Student: A glutamate in a loop between two helices marks this site on the S4 domain protein from Veillonellaceae.

The target is: MKDIVIKTEKIQLDQFLKWADIVESGGQAGFLIADKKVIVNGEICTVKRKQLVTGDVIIIKDNGKYRLVGAK

The starting antibody Fv is: VH: EVQLQQSGTVLARPGASVKMSCKASGYTFTSNGMHWVKQRPGQGLEWIGTIFLNMNLASYNQKFKGKAKLTAVTSASTAYMEVSSLTNEDSAVYYCTRYIKIRNERYRYWGQGTSVTVSS VL: DVLMTQTPLSLPVSLGDQASISCRSSQSLVEDDGDIQLEWYLQKPGQSPKLLIYKASNRASGVPDRFSGSGSGTDFTLKISRVEAEDLGVYYCFQTKEISTFGGGTKLEIK

The two are predicted to dock like this:
Amino acid sequence: MKDIVIKTEKIQLDQFLKWADIVESGGQAGFLIADKKVIVNGEICTVKRKQLVTGDVIIIKDNGKYRLVGAK
Amino acid sequence: EVQLQQSGTVLARPGASVKMSCKASGYTFTSNGMHWVKQRPGQGLEWIGTIFLNMNLASYNQKFKGKAKLTAVTSASTAYMEVSSLTNEDSAVYYCTRYIKIRNERYRYWGQGTSVTVSS
Amino acid sequence: DVLMTQTPLSLPVSLGDQASISCRSSQSLVEDDGDIQLEWYLQKPGQSPKLLIYKASNRASGVPDRFSGSGSGTDFTLKISRVEAEDLGVYYCFQTKEISTFGGGTKLEIK
Repeated sequence: MKDIVIKTEKIQLDQFLKWADIVESGGQAGFLIADKKVIVNGEICTVKRKQLVTGDVIIIKDNGKYRLVGAK
Repeated sequence: EVQLQQSGTVLARPGASVKMSCKASGYTFTSNGMHWVKQRPGQGLEWIGTIFLNMNLASYNQKFKGKAKLTAVTSASTAYMEVSSLTNEDSAVYYCTRYIKIRNERYRYWGQGTSVTVSS
Repeated sequence: DVLMTQTPLSLPVSLGDQASISCRSSQSLVEDDGDIQLEWYLQKPGQSPKLLIYKASNRASGVPDRFSGSGSGTDFTLKISRVEAEDLGVYYCFQTKEISTFGGGTKLEIK
């Protein structure tokens, strides 16, 4: 599991995928999300603008497992 | 030294298929996508599609659905494109390209291109 | 699909001139976080394209400061403050917000 530091209290799922360098753009993020590749806290998420907070766990099928952490 | 090395020139007959390769070296093969781009002689650049290498998942320009097929073998750090039912309109240089972020700077690497000529 | 329209198609210049190239998209390229998903490329004869500008206004590594990008929404401009011989070639805009598309290209050439 890889910890990803976010600079804000919240981040949208599509913005997170760009921030973590998984995709180049929101359009690529939307494509992955629509293909049901993204699991948020144990459930498949199809909501591109899903709000994420520190402590959330993101699994991307065939890619990896990520945890949002705050800046120190 | 990041490189994208593409396979060599192809001379093909109408109706055949061609499969070309793009091998990444000097960088860890990552989950972000690799684009494929077509350029006919004297013409502009045309986006074909993007493959997400670890997921073996591709999105396509609608024009190229059924014409091009994108795949990857992650253990070989190699992406592939197959172009089927070749016609003269498929004679072009085909590029692979991908984005890499290093030290908060963005780099776009391009392969050298694969030239495909379709003639009877 | 997002249509990308470049103008002019050909831009003849004298060396040392300022050059300005326009790109217009059929949809906004601004994402919710403020990122602008537009890139500019230069392709010289016989070469692969080379990235000049990303996110509409950021110069890629190694690109001279005479290149600048501007714009937001649907209207974008690439400017070259003082054209040099090495700047000649075809310029493309490229959007990555949706399924990616290139503009038709602008040939920068000596008049």

Tutor: That is E24, which meets H:H35 and H:R108. H: and L: mark the binder's heavy and light chains, each numbered sequentially; target residues have no prefix. Every structure and outcome here is computed, not measured.

Student: True or false: H:S31->G/H:T50->K/H:Y99->V/L:E31->H would boost affinity.

Tutor: False; predicted affinity drops sharply. In the starting design, our incumbent, H:S31 hydrogen-bonds to N63, H:Y99 rests against E24, and L:E31 engages K18 and the G26 backbone. The variant cannot be placed reliably, so its contacts offer no explanation.

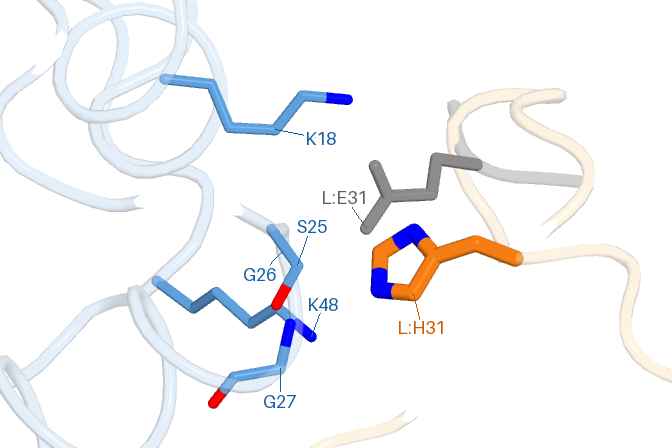
L:E31->H is shown near K18 and G26, with the old side chain gray, the new one orange and target residues blue. The close-ups each come from a single predicted structure, whose polar contacts are dashed; a bond that most other predictions lack is treated as absent in the text.

Student: Does L:D33->E/L:D35->Q/L:Q37->L undermine what the incumbent does well?

Tutor: Yes, severely, in the prediction. L:E33 hydrogen-bonds to Q15 and L:L37 still meets S25, but the salt bridges from both CDR-L1 aspartates to K18 vanish. That lysine probably needs closely placed negative charge.

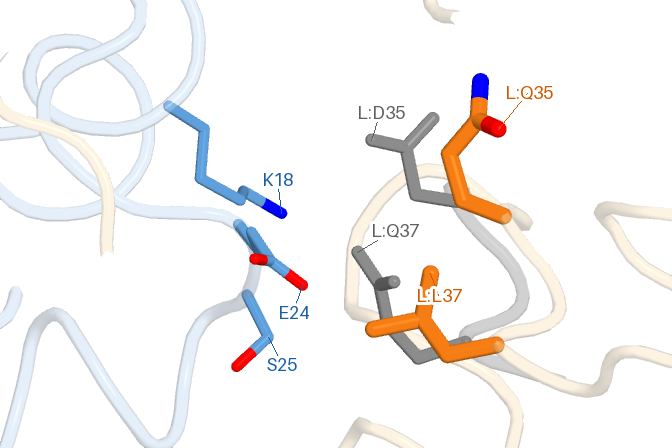
L:Q37->L/L:D35->Q appears beside K18, E24 and S25.

Student: I need something at least as good as the incumbent. Does H:S59->P/L:Q37->M clear that bar?

Tutor: Yes, it is predicted to surpass it, and becomes the incumbent. The positions keep their respective partners, F31 and S25, while H:L57 gains L32 and H:F52 loses F31. Less polar side chains may suit these spots, though the contacts hardly explain the gain.

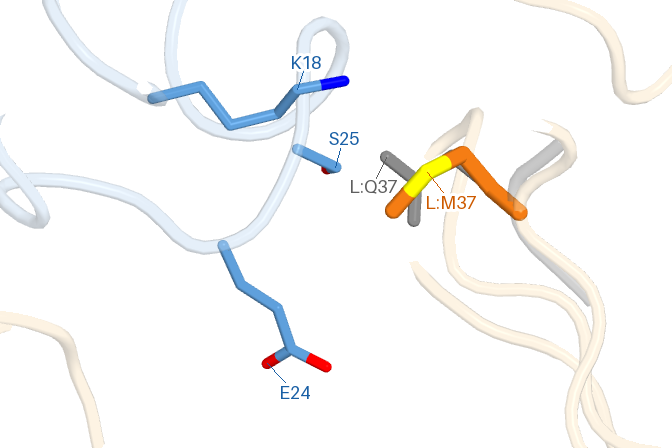
L:Q37->M appears with K18, E24 and S25.

Student: Can H:F52->Y/H:R108->I be regarded as beneficial?

Tutor: No, it is modelled as detrimental. Isoleucine cannot replace the arginine's salt bridge to E24, and tyrosine keeps Q28 but loses the hydrophobic contact with L32. Either loss could matter.

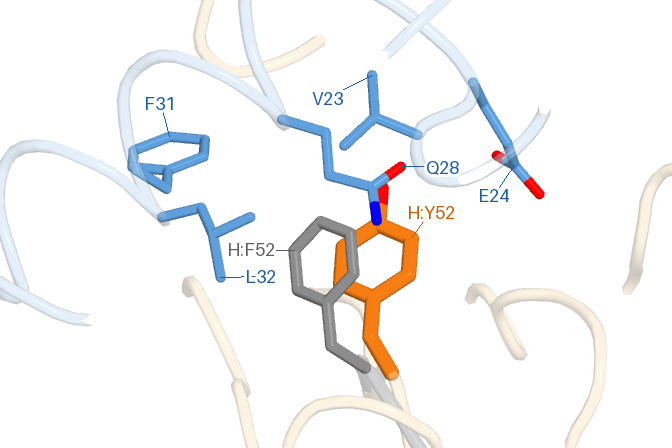
H:F52->Y is drawn with Q28, F31 and L32.

Student: With H:T50->D/H:F52->D/L:M37->Q/L:K97->V, should we expect improvement?

Tutor: No, expect a steep decline. H:D50 and L:Q37 add hydrogen bonds to Q28 and G26, but the H:F52 ring no longer covers Q28 and L32, and L:K97's backbone bond to G27 goes. Replacing an aromatic with a charge beside a hydrophobic patch is plausibly costly.

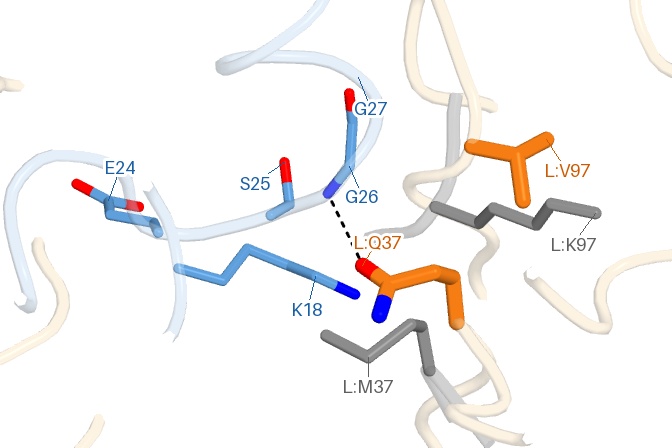
L:M37->Q/L:K97->V appears near S25, G26 and G27.

Student: Is H:N32->V/L:D35->N likely to make the binder stickier?

Tutor: No, it is predicted to be less sticky. Valine touches D21 but gives up the asparagine's hydrogen bond there and its V23 contact. Neutral L:N35 forfeits the K18 salt bridge, again suggesting that charge matters.

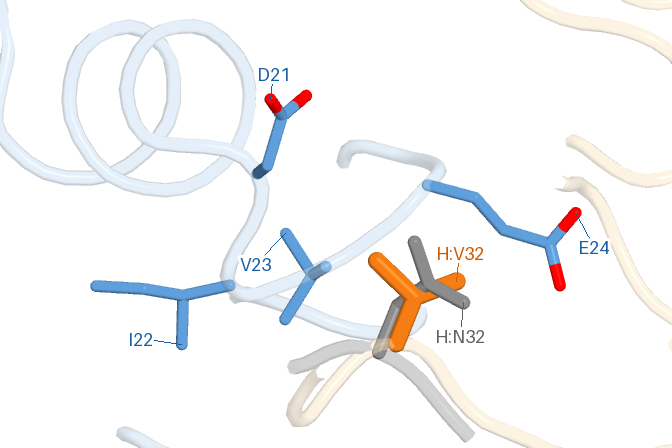
H:N32->V is shown with D21, I22 and V23.

Student: True or false: H:G33->T/H:N54->K/L:D32->S would raise affinity.

Tutor: True, computed affinity rises, and this becomes the incumbent. L:D32 engages Q12 and R49 but sits near negatively charged D14; serine instead hydrogen-bonds to D14 and Q15, perhaps relieving repulsion. H:K54 reaches the N63 backbone and H:T33 grazes E24 and Q28, so the credit cannot be assigned.

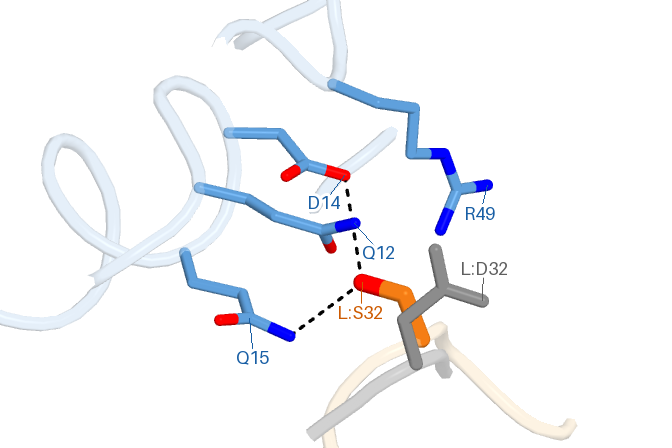
L:D32->S is drawn among Q12, D14, Q15 and R49.

Student: Does H:Y99->L/L:T96->G undermine the incumbent?

Tutor: No, it is predicted to keep pace, and the incumbent stays. Leucine largely withdraws from E24, suggesting that the tyrosine's packing is dispensable. Glycine retains the S25 hydrogen bond, which uses the binder's backbone.

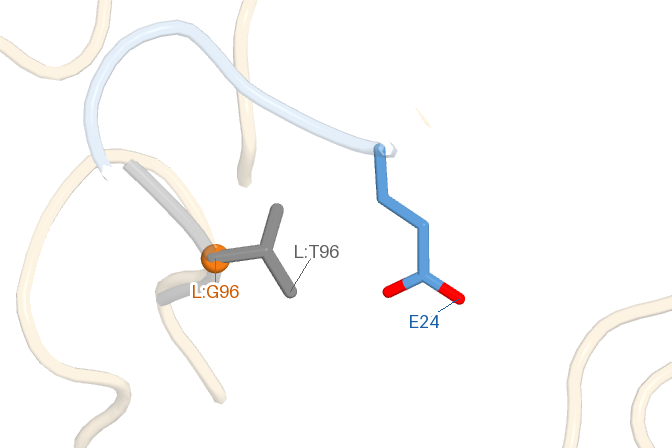
L:T96->G appears beside E24.

Student: Does H:L57->A/L:E31->N/L:M37->F at least match the incumbent?

Tutor: No, it falls far short in the prediction. Alanine scarcely reaches the leucine's partners, F31 and K37. L:N31 loses the K18 salt bridge and G26 hydrogen bond, while L:F37 keeps S25 but leaves K18. Both chains seem to lose their grip.

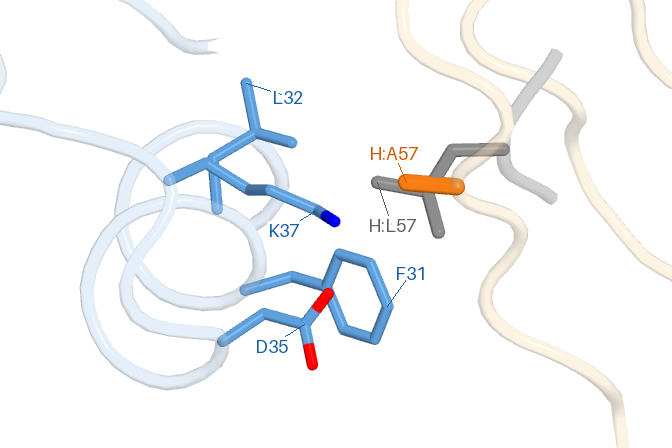
H:L57->A is shown with F31, L32, D35 and K37.

Student: Is H:Y27->F/L:M37->L beneficial for engaging the target?

Tutor: No, it is modelled as inconsequential and is not kept. H:Y27 only brushes D21, so presumably has little to lose. Leucine retains S25 without the methionine's K18 contact, an apparently tolerable exchange.

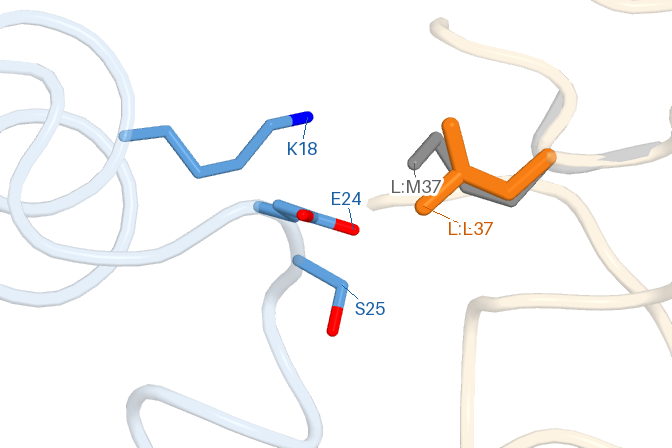
L:M37->L appears with K18, E24 and S25.

Student: If we introduce H:S31->F/H:N32->R/H:Y99->K/L:D33->W, should the binder improve?

Tutor: No, expect a large decline. Tryptophan spreads across I11, Q15, K18 and W19 but sacrifices a K18 salt bridge. H:R32 bonds to the D21 backbone, H:K99 stays against E24, and H:F31 finds no lasting partner. Added surface may not repay lost charge pairing, though this round isolates nothing.

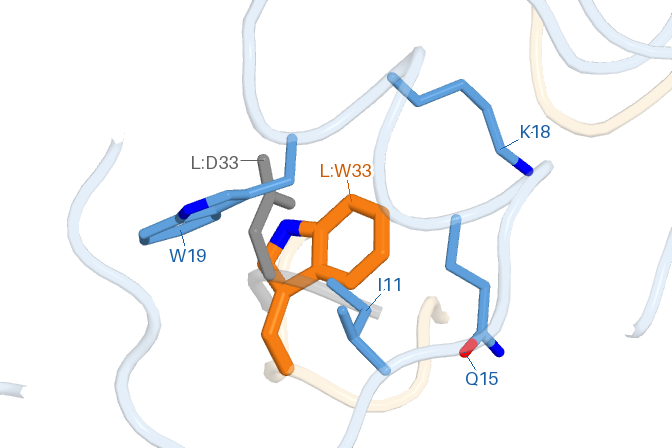
L:D33->W is drawn with I11, Q15, K18 and W19, the old binder overlaid on the new pose.

Student: Would H:S31->A/H:M55->L/L:S32->E/L:I99->V make it stickier?

Tutor: No, weaker binding is expected. Branched H:L55 keeps I60 and D62 but loses the methionine's reach to L32, K37 and N63. L:E32 pairs with R49 yet returns an acid to D14's vicinity, possibly restoring repulsion. The other edits affect only glancing contacts.

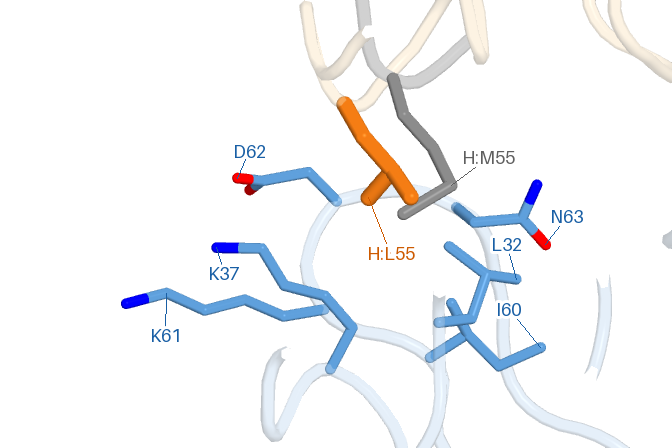
H:M55->L appears among L32, K37, I60, D62 and N63.

Student: True or false: H:M55->E/H:A58->G/H:I100->E/L:E31->D would boost affinity.

Tutor: True, predicted affinity goes up, and these edits carry forward. H:E55 lies along L32, I60 and N63 as methionine does, and adds an N63 hydrogen bond, so length with a polar tip may suit this spot. L:D31 preserves the K18 and G26 interactions. H:G58 only skims F31 and H:E100 has no stable partner, though either could act indirectly.

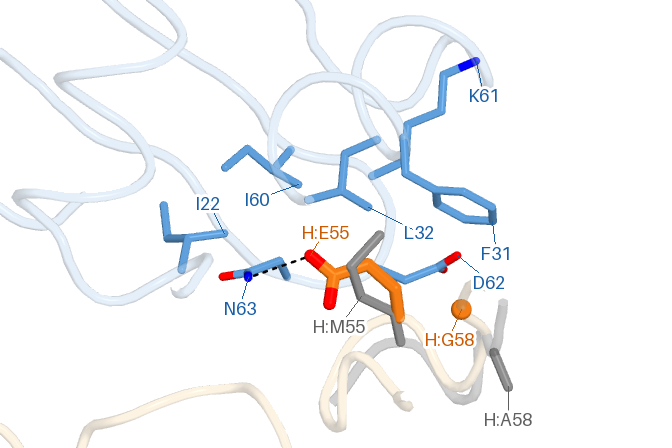
H:M55->E/H:A58->G is shown with F31, L32, I60 and N63.

Student: Does H:S31->N/H:P59->S undermine the incumbent's strengths?

Tutor: Yes, according to the prediction. H:N31 remains marginal at D21 and H:S59 still meets F31, so the contacts leave this unexplained. Proline's rigidity may help, which would also fit the round that introduces it.

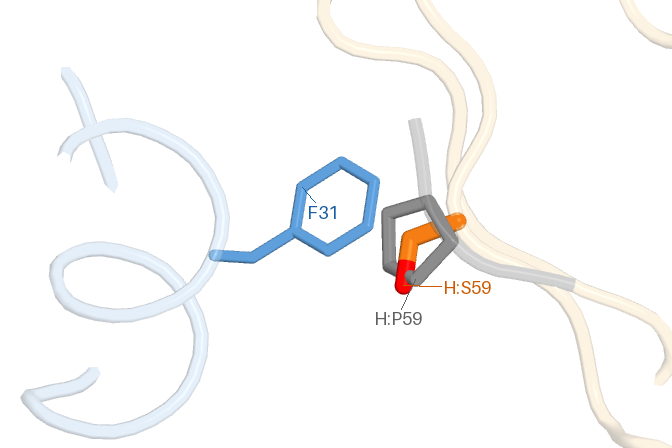
H:P59->S appears beside F31.

Student: With the incumbent as the bar, does H:S31->F/H:L57->V/H:P59->E clear it?

Tutor: No, it is predicted to fall short. H:F31 gains packing against D21, V23 and E24, but neighboring H:N32 loses its bonds to D21 and I22. Shorter H:V57 lets go of K37, and H:E59 puts a charge against the target's F31, probably a poorer match than proline.

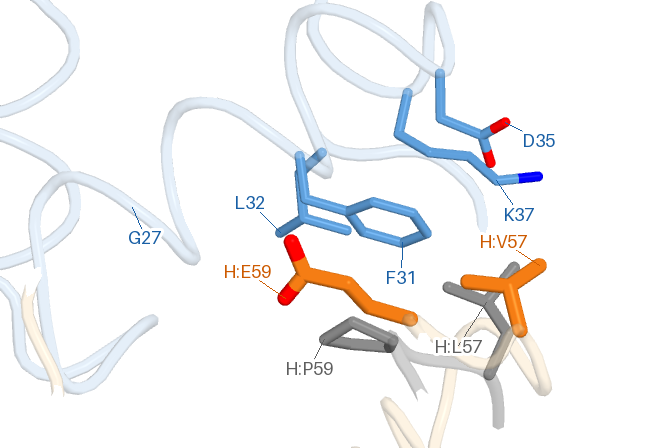
H:L57->V/H:P59->E is drawn with F31, D35 and K37.

Student: Can H:E55->D/L:S32->N/L:M37->F/L:E98->S be considered beneficial?

Tutor: No, it is computed to be strongly detrimental. H:D55 keeps the N63 bond but no longer reaches I60, and L:N32 trades the D14 and Q15 bonds for contact with R49. L:S98 stays peripheral. L:F37 touches K18 and S25, though its bulk may fit poorly.

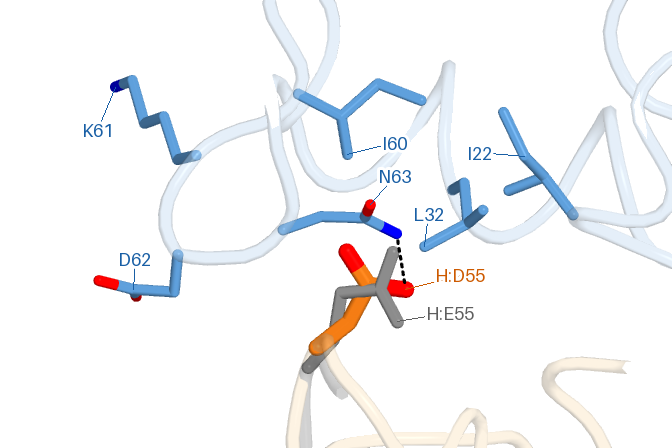
H:E55->D appears with L32, I60 and N63.

Student: Should we expect improvement from H:T50->A/H:L57->E/H:K101->V/H:R106->Y?

Tutor: No, expect a decline. CDR-H3 loses the salt bridges from H:K101 to D21 and H:R106 to E24. H:E57 pairs with K37 but abandons F31 and approaches acidic D35, probably a poor trade. H:A50 loses only a faint Q28 contact.

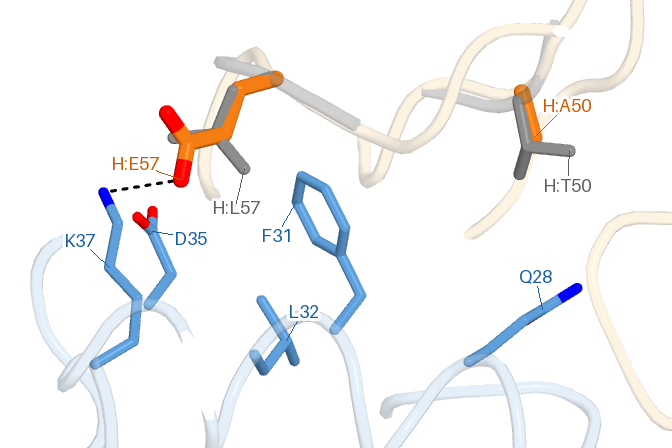
H:L57->E/H:T50->A is shown with Q28, F31, D35 and K37.

Student: Which design comes out best?

Tutor: The one carrying H:G33->T/H:N54->K/H:M55->E/H:A58->G/H:S59->P/H:I100->E and L:E31->D/L:D32->S/L:Q37->M. It is predicted to be far better than the start, with a confidently modelled interface.

Its sequence is: VH: EVQLQQSGTVLARPGASVKMSCKASGYTFTSNTMHWVKQRPGQGLEWIGTIFLKENLGPYNQKFKGKAKLTAVTSASTAYMEVSSLTNEDSAVYYCTRYEKIRNERYRYWGQGTSVTVSS VL: DVLMTQTPLSLPVSLGDQASISCRSSQSLVDSDGDIMLEWYLQKPGQSPKLLIYKASNRASGVPDRFSGSGSGTDFTLKISRVEAEDLGVYYCFQTKEISTFGGGTKLEIK

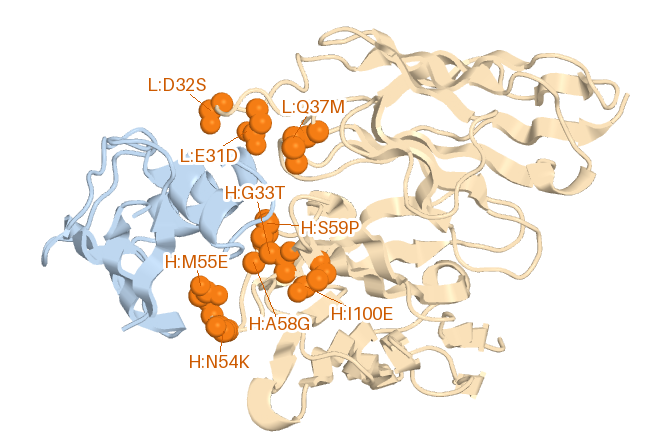
The whole final complex shows the target pale blue and the binder pale orange, with side chains that differ from the start as orange spheres.

Student: What does this target want from a binder?

Tutor: Because the edits come in groups, individual preferences are inferences. The predictions favor acids at L:31, L:33 and L:35 around K18, a small neutral hydrogen-bonder at L:32 beside D14, and methionine or leucine at L:37. Target D21 and E24 call for the opposite charge, supplied by H:K101, H:R106 and H:R108, with hydrogen bonds from H:N32 and H:H35.

Around target F31 and L32, they favor nonpolar H:F52, H:L57 and H:P59, plus a long, unbranched side chain at H:55 that reaches both I60 and N63. They disfavor removing the K18 or E24 salt bridges, placing acids near D14 or D35, shortening H:L57, and putting bulky aromatics at L:33 or L:37.